User: I have an 88-residue minibinder for a plasmid stabilization protein from Brevundimonas.

Target: MKIRLSLDAIQDRRRVIGFLRGVNPNAARRAGHTITRSIGQLAETPMIGIELDGLRHLYIPFGASGYVVQYRVDADLIVVARIFHALEAR

Starting design: MSPEERQKALDEAIKNAQNVTMELDMLDGKPAFTAIVAGALVAQVENADADIIVVGAKPVTPETTEAELEAIKEEFVPVIRKWREENQ

In silico complex, binder last:
Amino acid sequence: MKIRLSLDAIQDRRRVIGFLRGVNPNAARRAGHTITRSIGQLAETPMIGIELDGLRHLYIPFGASGYVVQYRVDADLIVVARIFHALEAR
Amino acid sequence: MSPEERQKALDEAIKNAQNVTMELDMLDGKPAFTAIVAGALVAQVENADADIIVVGAKPVTPETTEAELEAIKEEFVPVIRKWREENQ
């Protein structure tokens, strides 16, 4: 399946990595790679995220917390809409 | 976030998804990206700092077909692999 990222998702990724980079640059590098790889794996398992309010939510564990990817599956296309730190997605 | 705020965020996210600027593909187990920016199909990679950077570009027009775009993406494969050999 094709995976496409919205402009907001690209900016969200930069924002969440940027925040962690300010306090722990090594963790920020690992978080960034983990987020992007986890999104890429949706091509193999697009329905793994929990559906809520018309969007699917993929939880990405990282350290003591994690990240949430909001995405939608439209026919043969996965559309990543937003990326949040797990605490802000609650 | 209230139910109303969540619904508005969801509606906005769906609308923004229709204005998608970047496609992600896994190449050799790592993410690679393409997008059309300012009349070019650009290839992007994730560098060691997890930043997404441009490593290739080829001009396109509105008349460029999907088959031609796929051919250009295939041309980017060795460019991406060479960059990774030199920068990883």

How does the design sit on the target?

Model: Every structure and binding outcome here is computed, not measured. The binder's first strand pairs with a target strand, M22 and L24 making backbone hydrogen bonds to target L5 and I3. Binder E46 and the stretch from A48 to I52 meet a helical surface bearing target R13, R21, R29, H33 and T36. Binder L10, A13 and A17 rest against target L55, A81 and V79.

User: Each round swaps binder residues in the incumbent, the best design so far. E23, on the first strand, lies against target R4. What does E to D at position 23 do to binding?

Model: It strengthens predicted binding, and this variant becomes the incumbent. D23 forms a salt bridge with target R4. The charge is the same, so the shorter side chain probably places it better.

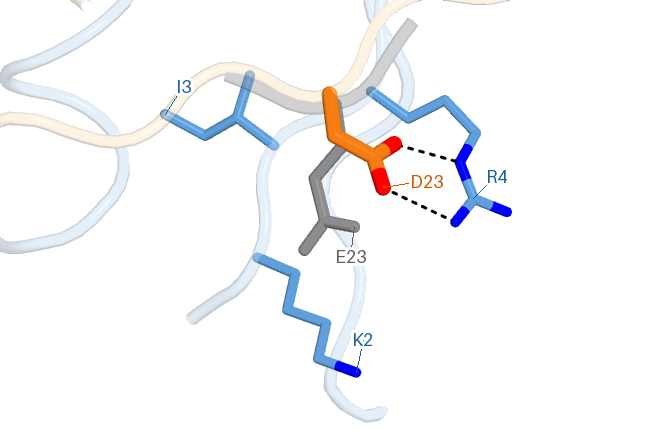
E to D at position 23, with the old side chain gray, the new one orange, and target K2, I3 and R4 blue. These views use one predicted model apiece and draw its polar contacts as dashes; the text follows the consensus of the predictions, so the two can differ.

User: Loop residue V20 grazes target S6, L7 and I10, and the A48 backbone hydrogen-bonds to target H33. Would you expect V to Q at position 20, with A to S at position 48, to loosen the hold?

Model: Yes, the modelled hold loosens greatly. S48 keeps the backbone bond and Q20 stays peripheral. However, the incumbent's first helix has D11 bridging to target R14, and I14 touching target I10 and Q11, and those links disappear. Either swap could be responsible.

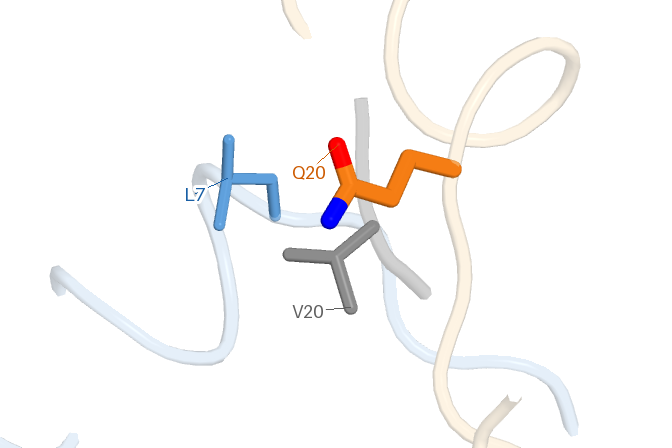
V to Q at position 20, beside target L7.

User: I14 nestles against target L7, I10 and R14, with a backbone hydrogen bond to Q11. Does I to A at position 14 make the binder stick better?

Model: No, predicted binding is worse. A14 makes no lasting contact, and binder D11 loses its salt bridge. Alanine is probably too small to seat this helix against the target's.

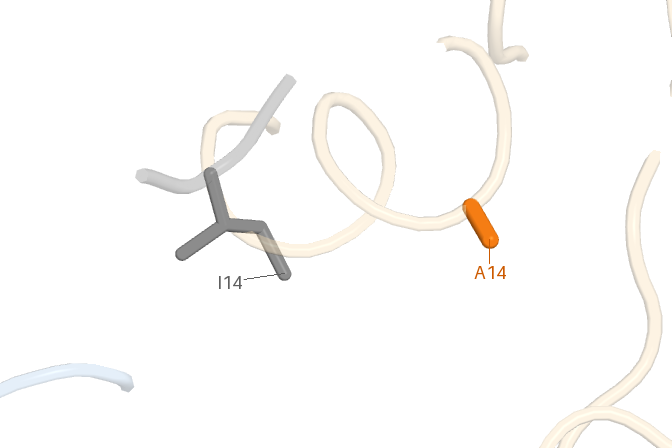
I to A at position 14, with the old binder laid onto the new pose and no target residue near enough to draw.

User: Loop residue T21 leans on target R4. Tell me whether T to E at position 21 gains or loses affinity.

Model: Neither; computed affinity is about the same, so the incumbent stays. E21 touches target R4 and S6, while binder Q18 and F33 pick up target R14 and L5. These gains may offset contacts lost at binder D11 and I14.

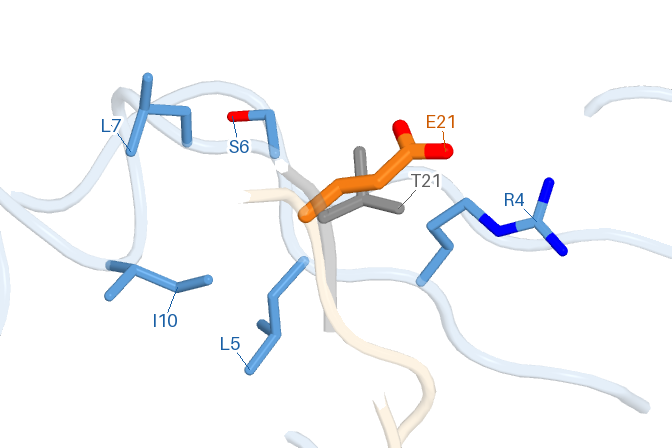
T to E at position 21, with target R4, S6 and their neighbours.

User: D49, in a loop, salt-bridges to target R29 and has a backbone hydrogen bond to target R21. D51, on the fourth strand, bridges to that same R21. What do D to N at position 49 and D to E at position 51 do?

Model: They sharply weaken predicted binding. N49 keeps the backbone bond and still touches target R29, but both salt bridges go, with E51 only brushing target R21. This suggests that the arginine patch needs well-placed negative charge.

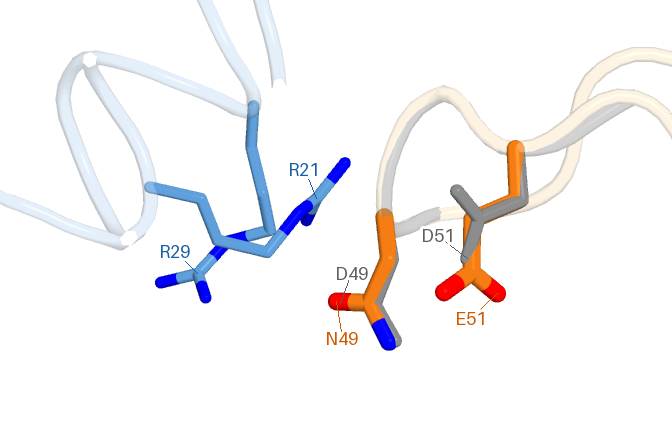
D to N at position 49 and D to E at position 51, with target R21 and R29.

User: E46, on the third strand, salt-bridges to target R13 and hydrogen-bonds to H33 and T36. Binder T21 touches target R4. Would T to W at position 21 and E to T at position 46 loosen the hold?

Model: Yes, by a wide margin in the predictions. W21 still meets target R4, but T46 hardly reaches the glutamate's partners. The binder shifts, and D11 and I14 shed contacts. A short, uncharged residue at 46 is a plausible cause, though the tryptophan may contribute.

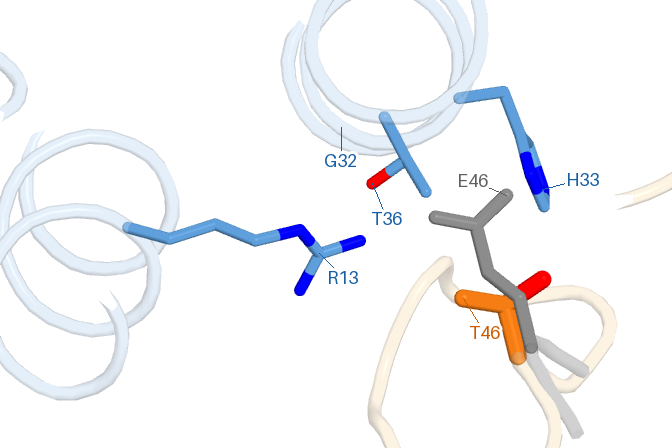
E to T at position 46, with target R13, H33 and T36.

User: Loop residue Q18 skims target L7, and T21 rests on target R4. Do Q to K at position 18 and T to E at position 21 improve binding?

Model: No, computed binding worsens. Both positions keep their partners, but binder I14 loses target I10 and Q11. Since the swap at 21 is neutral alone, suspicion falls on the lysine, whose charge may sit poorly near this arginine-rich face.

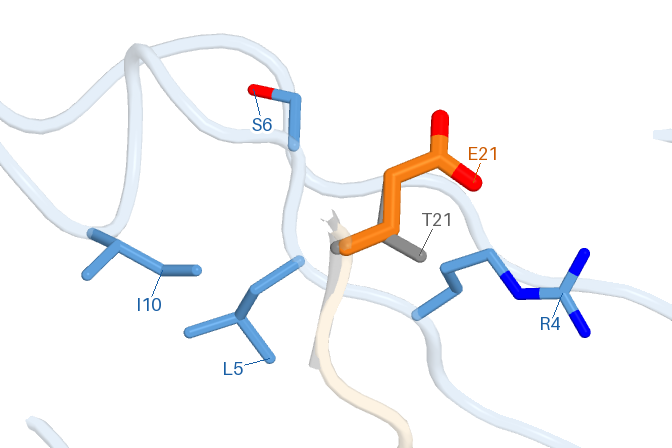
T to E at position 21, with target R4, L5, S6 and I10.

User: D11 and D51 form salt bridges with target R14 and R21, respectively. Does a variant with D to E at position 11 and D to Y at position 51 gain or lose affinity?

Model: It loses a great deal of predicted affinity. No reliable bound arrangement emerges, so contacts cannot explain the loss or divide the blame.

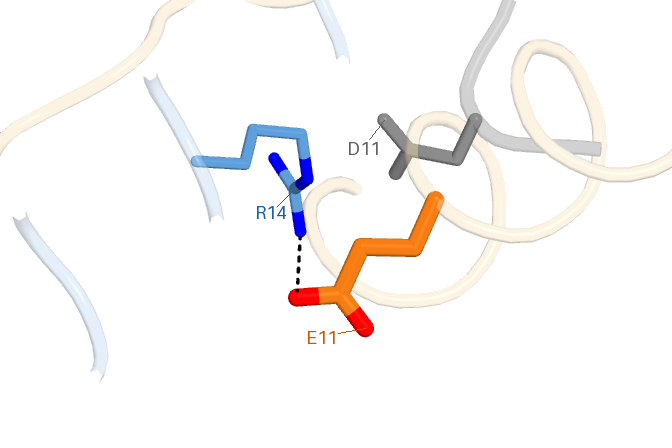
D to E at position 11, beside target R14.

User: M22 pairs its backbone with target L5 and lies against I10. What does M to I at position 22 do to binding?

Model: It weakens modelled binding. I22 retains both contacts, yet binder I14 loses target I10, Q11 and R14. Isoleucine branches close to the backbone and may disturb the nearby helix, whereas flexible methionine can bend to fit.

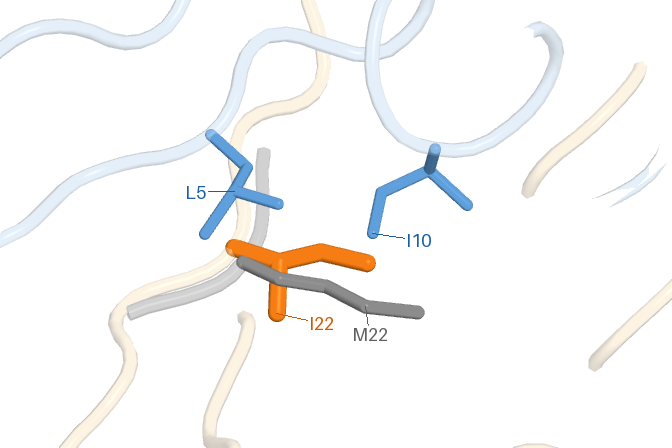
M to I at position 22, with target L5 and I10.

User: N47 just reaches target H33, while D49 engages target R21 and R29. Would you expect N to E at position 47 and D to I at position 49 to loosen the hold?

Model: Yes, the predicted hold is far looser. E47 remains marginal, and I49 merely grazes target R29, without the salt bridge or backbone bond. Binder L24, M26 and A48 also lose contacts. An acid at 47 apparently cannot stand in for one at 49.

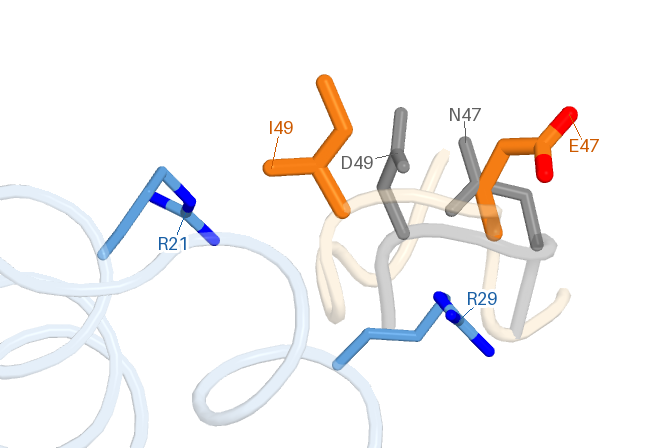
D to I at position 49 and N to E at position 47, with target R21 and R29.

User: M26, on the first strand, covers target G40. A50 tucks against target R29 and G32, with a backbone hydrogen bond to R13. Do M to N at position 26 and A to S at position 50 make it stick better?

Model: No, it is expected to bind much worse. N26 has no stable contact, while S50 keeps its partners and adds target H33. Binder D23 gains a bridge to target K2, but D11 and I14 lose contacts. Losing methionine's nonpolar cover may hurt, as may crowding a hydroxyl in at 50.

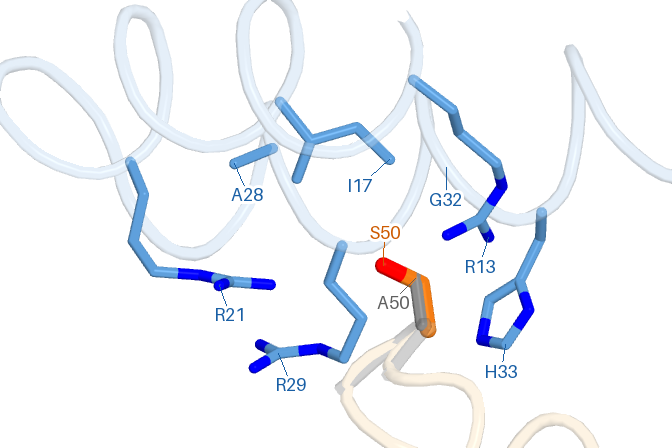
A to S at position 50, among target residues including R13, R29, G32 and H33.

User: M22 holds target L5 and I10, and E46 holds target R13, H33 and T36. Tell me whether M to G at position 22 with E to W at position 46 gains or loses affinity.

Model: Computed affinity falls steeply, and the binder's placement is too uncertain to read contacts from. Glycine might slacken the pairing strand, and tryptophan puts uncharged bulk at a polar site, but their effects cannot be separated.

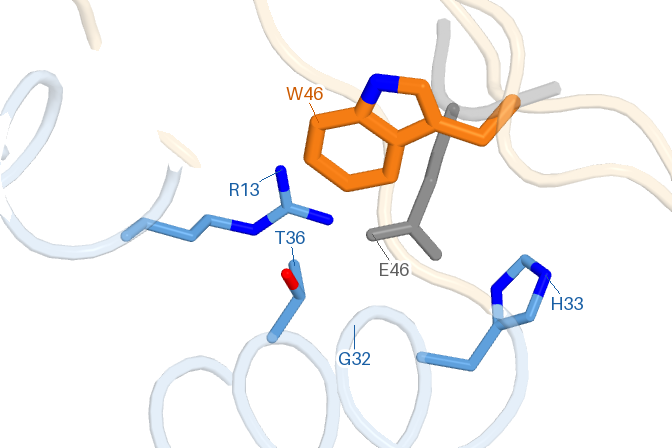
E to W at position 46, with target R13, H33 and T36.

User: D23 has its salt bridge to target R4. What does D to L at position 23 do?

Model: It greatly weakens predicted binding. L23 lies against target R4 but cannot pair with its charge, and binder D11 and I14 lose contacts too. Leucine resembles aspartate in shape, so the missing charge is the likely reason.

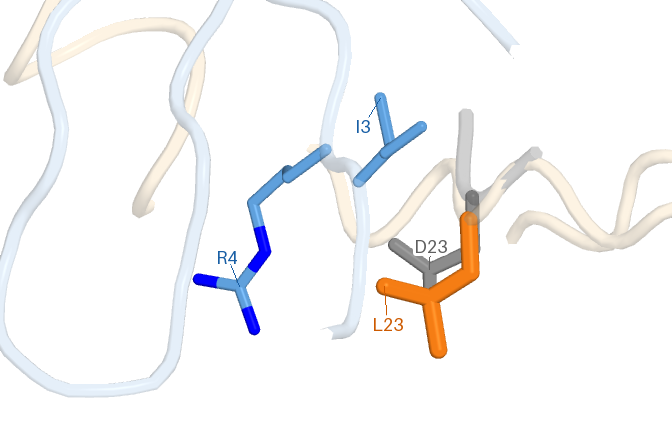
D to L at position 23, with target I3 and R4.

User: I14 sits among target L7, I10, Q11 and R14, and D23 pairs with target R4. Would I to Y at position 14 and D to W at position 23 loosen the hold?

Model: Yes, the modelled hold becomes much looser. Y14 keeps only target L7, and W23 rests on target R4 with no salt bridge. Aromatic bulk seems to replace neither isoleucine's fit nor aspartate's charge.

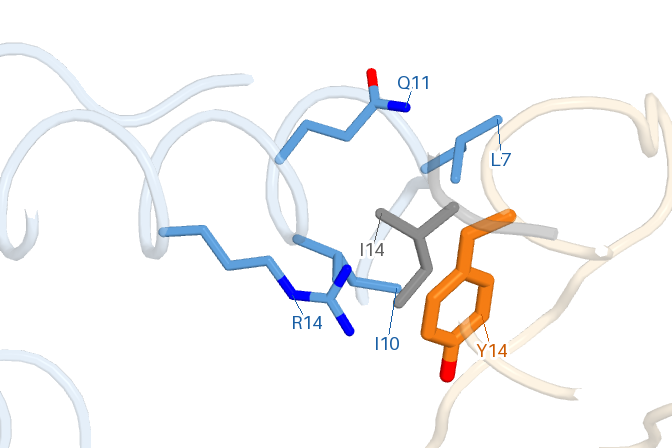
I to Y at position 14, with target L7, I10, Q11 and R14.

User: T21 touches target R4, while loop residue A38 has no regular partner on the target. Do T to E at position 21 and A to G at position 38 make the binder stick better?

Model: No, predicted binding stays roughly level, and neither swap is kept. E21 bridges to target R4 and touches S6, while G38 remains unengaged. Gains at binder Q18 and F33 again accompany losses at D11 and I14, so an extra salt bridge need not bring a net benefit.

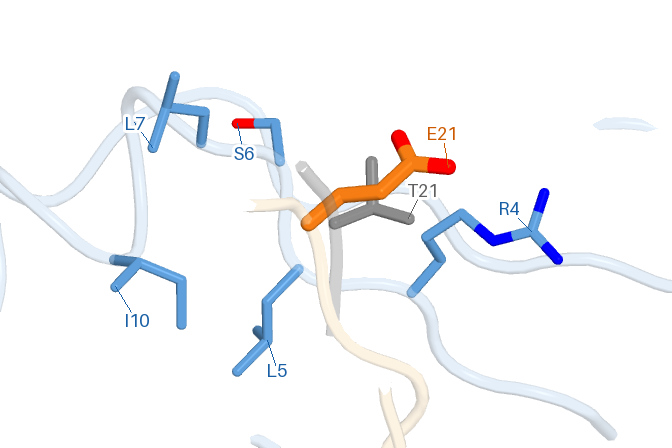
T to E at position 21, near target R4, S6 and L7.

User: M26 lies on target G40, and E46 bridges to target R13 while bonding to H33 and T36. Does M to V at position 26 with E to Q at position 46 gain or lose affinity?

Model: It loses predicted affinity. V26 still reaches target G40, and Q46 keeps the glutamate's partners, but the salt bridge to target R13 becomes a hydrogen bond. Binder N47 adds a backbone bond to target H33. The lost charge may explain the decline, although valine could share the blame.

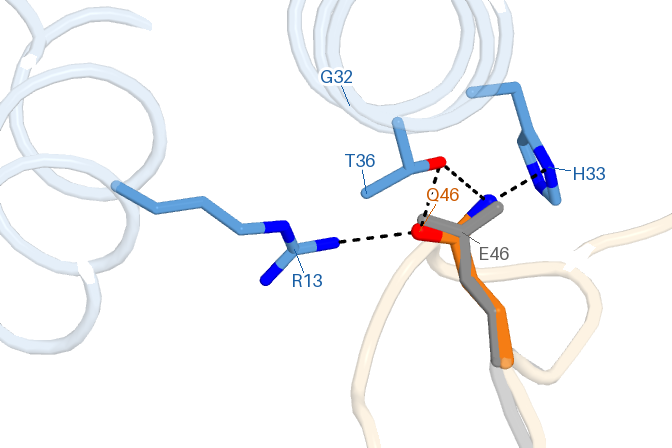
E to Q at position 46, with target R13, H33 and T36.

User: T21 and D23 both meet target R4, the latter through a salt bridge. What do T to S at position 21 and D to A at position 23 do to binding?

Model: They weaken computed binding severely. S21 only skims target L5, S6 and L7, A23 scarcely meets target I3 and R4, and binder D11 and I14 lose contacts. The smaller side chains probably leave target R4 without an effective partner.

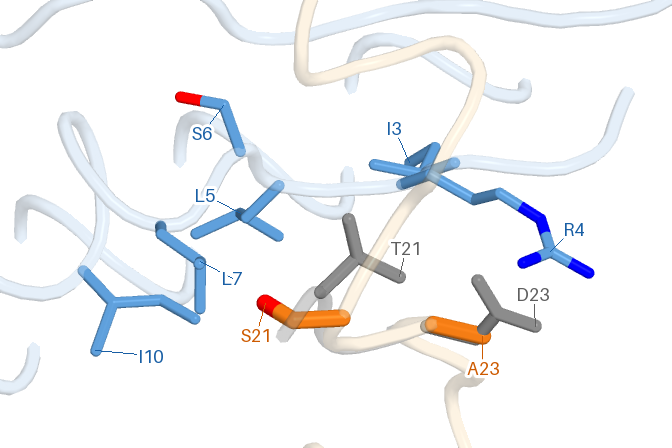
T to S at position 21 and D to A at position 23, along target I3 to L7.

User: Loop residue A17 lightly touches target L7 and Q11. A50 fits against target R29 and G32 and bonds to R13. Would you expect A to K at position 17 and A to D at position 50 to loosen the hold?

Model: Yes, the predicted loss is large. K17 settles against target L7. D50 keeps target R13 and R29 but loses G32, and binder A48 loses its bond to target H33. The space at 50 may be too tight for aspartate despite the nearby arginines, though the lysine could also hurt.

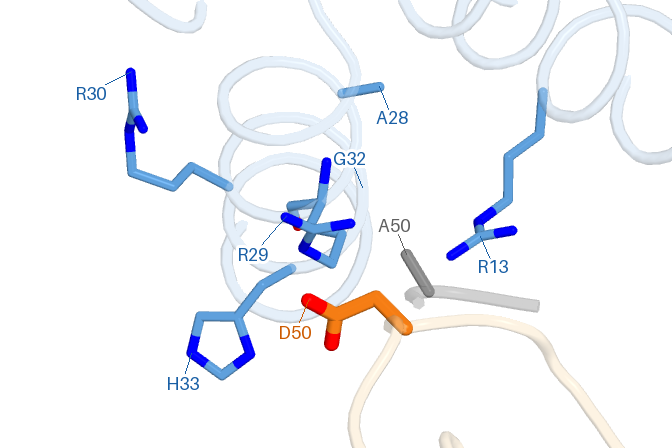
A to D at position 50, with target R13, R29, G32 and H33.

User: A17 brushes target L7 and Q11, and Q44, on the third strand, makes no consistent target contact. Do A to G at position 17 and Q to L at position 44 make it stick better?

Model: Yes, predicted binding improves, and this variant becomes the incumbent. G17 still only brushes the same residues and L44 has no steady partner, so contacts do not explain the gain. Glycine might ease the loop, or leucine stabilize the strand, but neither can be credited alone.

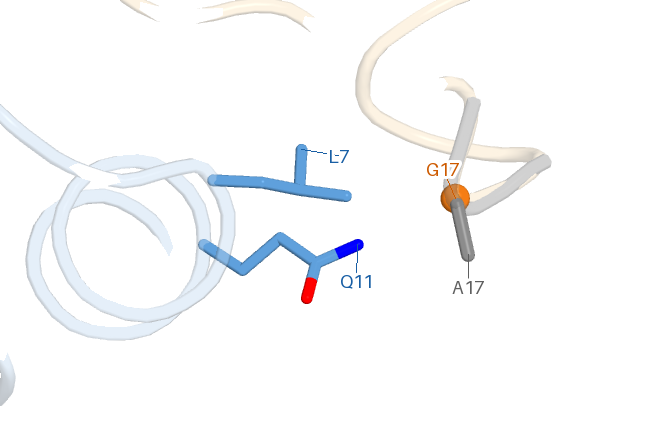
A to G at position 17, with target L7 and Q11.

User: Which design is best overall?

Model: The best carries E to D at position 23, A to G at position 17 and Q to L at position 44. It is predicted to bind far better than the start, with a confidently modelled interface.

Final design: MSPEERQKALDEAIKNGQNVTMDLDMLDGKPAFTAIVAGALVALVENADADIIVVGAKPVTPETTEAELEAIKEEFVPVIRKWREENQ

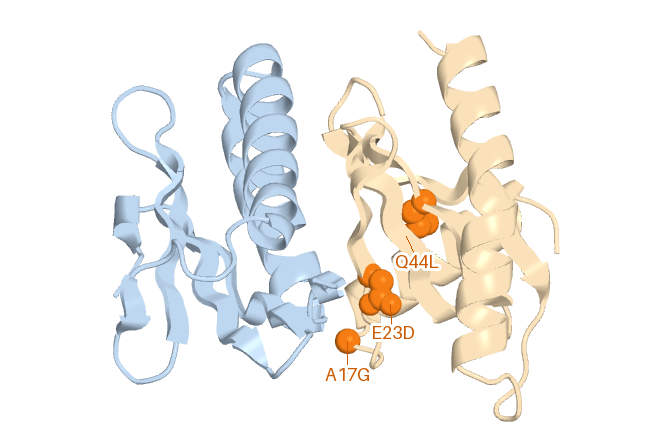
The final complex, with the target pale blue, the binder pale orange, and side chains that differ from the start as orange spheres.

User: What does this target want from a binder?

Model: The predictions favor well-placed acids facing its arginines: binder D11, D23, E46, D49 and D51 against target R14, R4, R13, R29 and R21, respectively. The evidence is cleanest at 23, where aspartate beats both glutamate and leucine. The other acids change only in paired swaps.

They also favor backbone pairing through binder M22 and L24, with flexible methionine at 22, and a nonpolar side chain like isoleucine at 14 against target I10 and R14. Less certainly, they favor a nonpolar residue at 26 over target G40, a small alanine at 50 against target G32, and binder G17 and L44 together.

The changes to avoid, on these predictions, are removing the interface acids, shrinking 14 to alanine, branching 22 near its backbone, and probably putting an aromatic ring at 14 or a larger polar group at 50.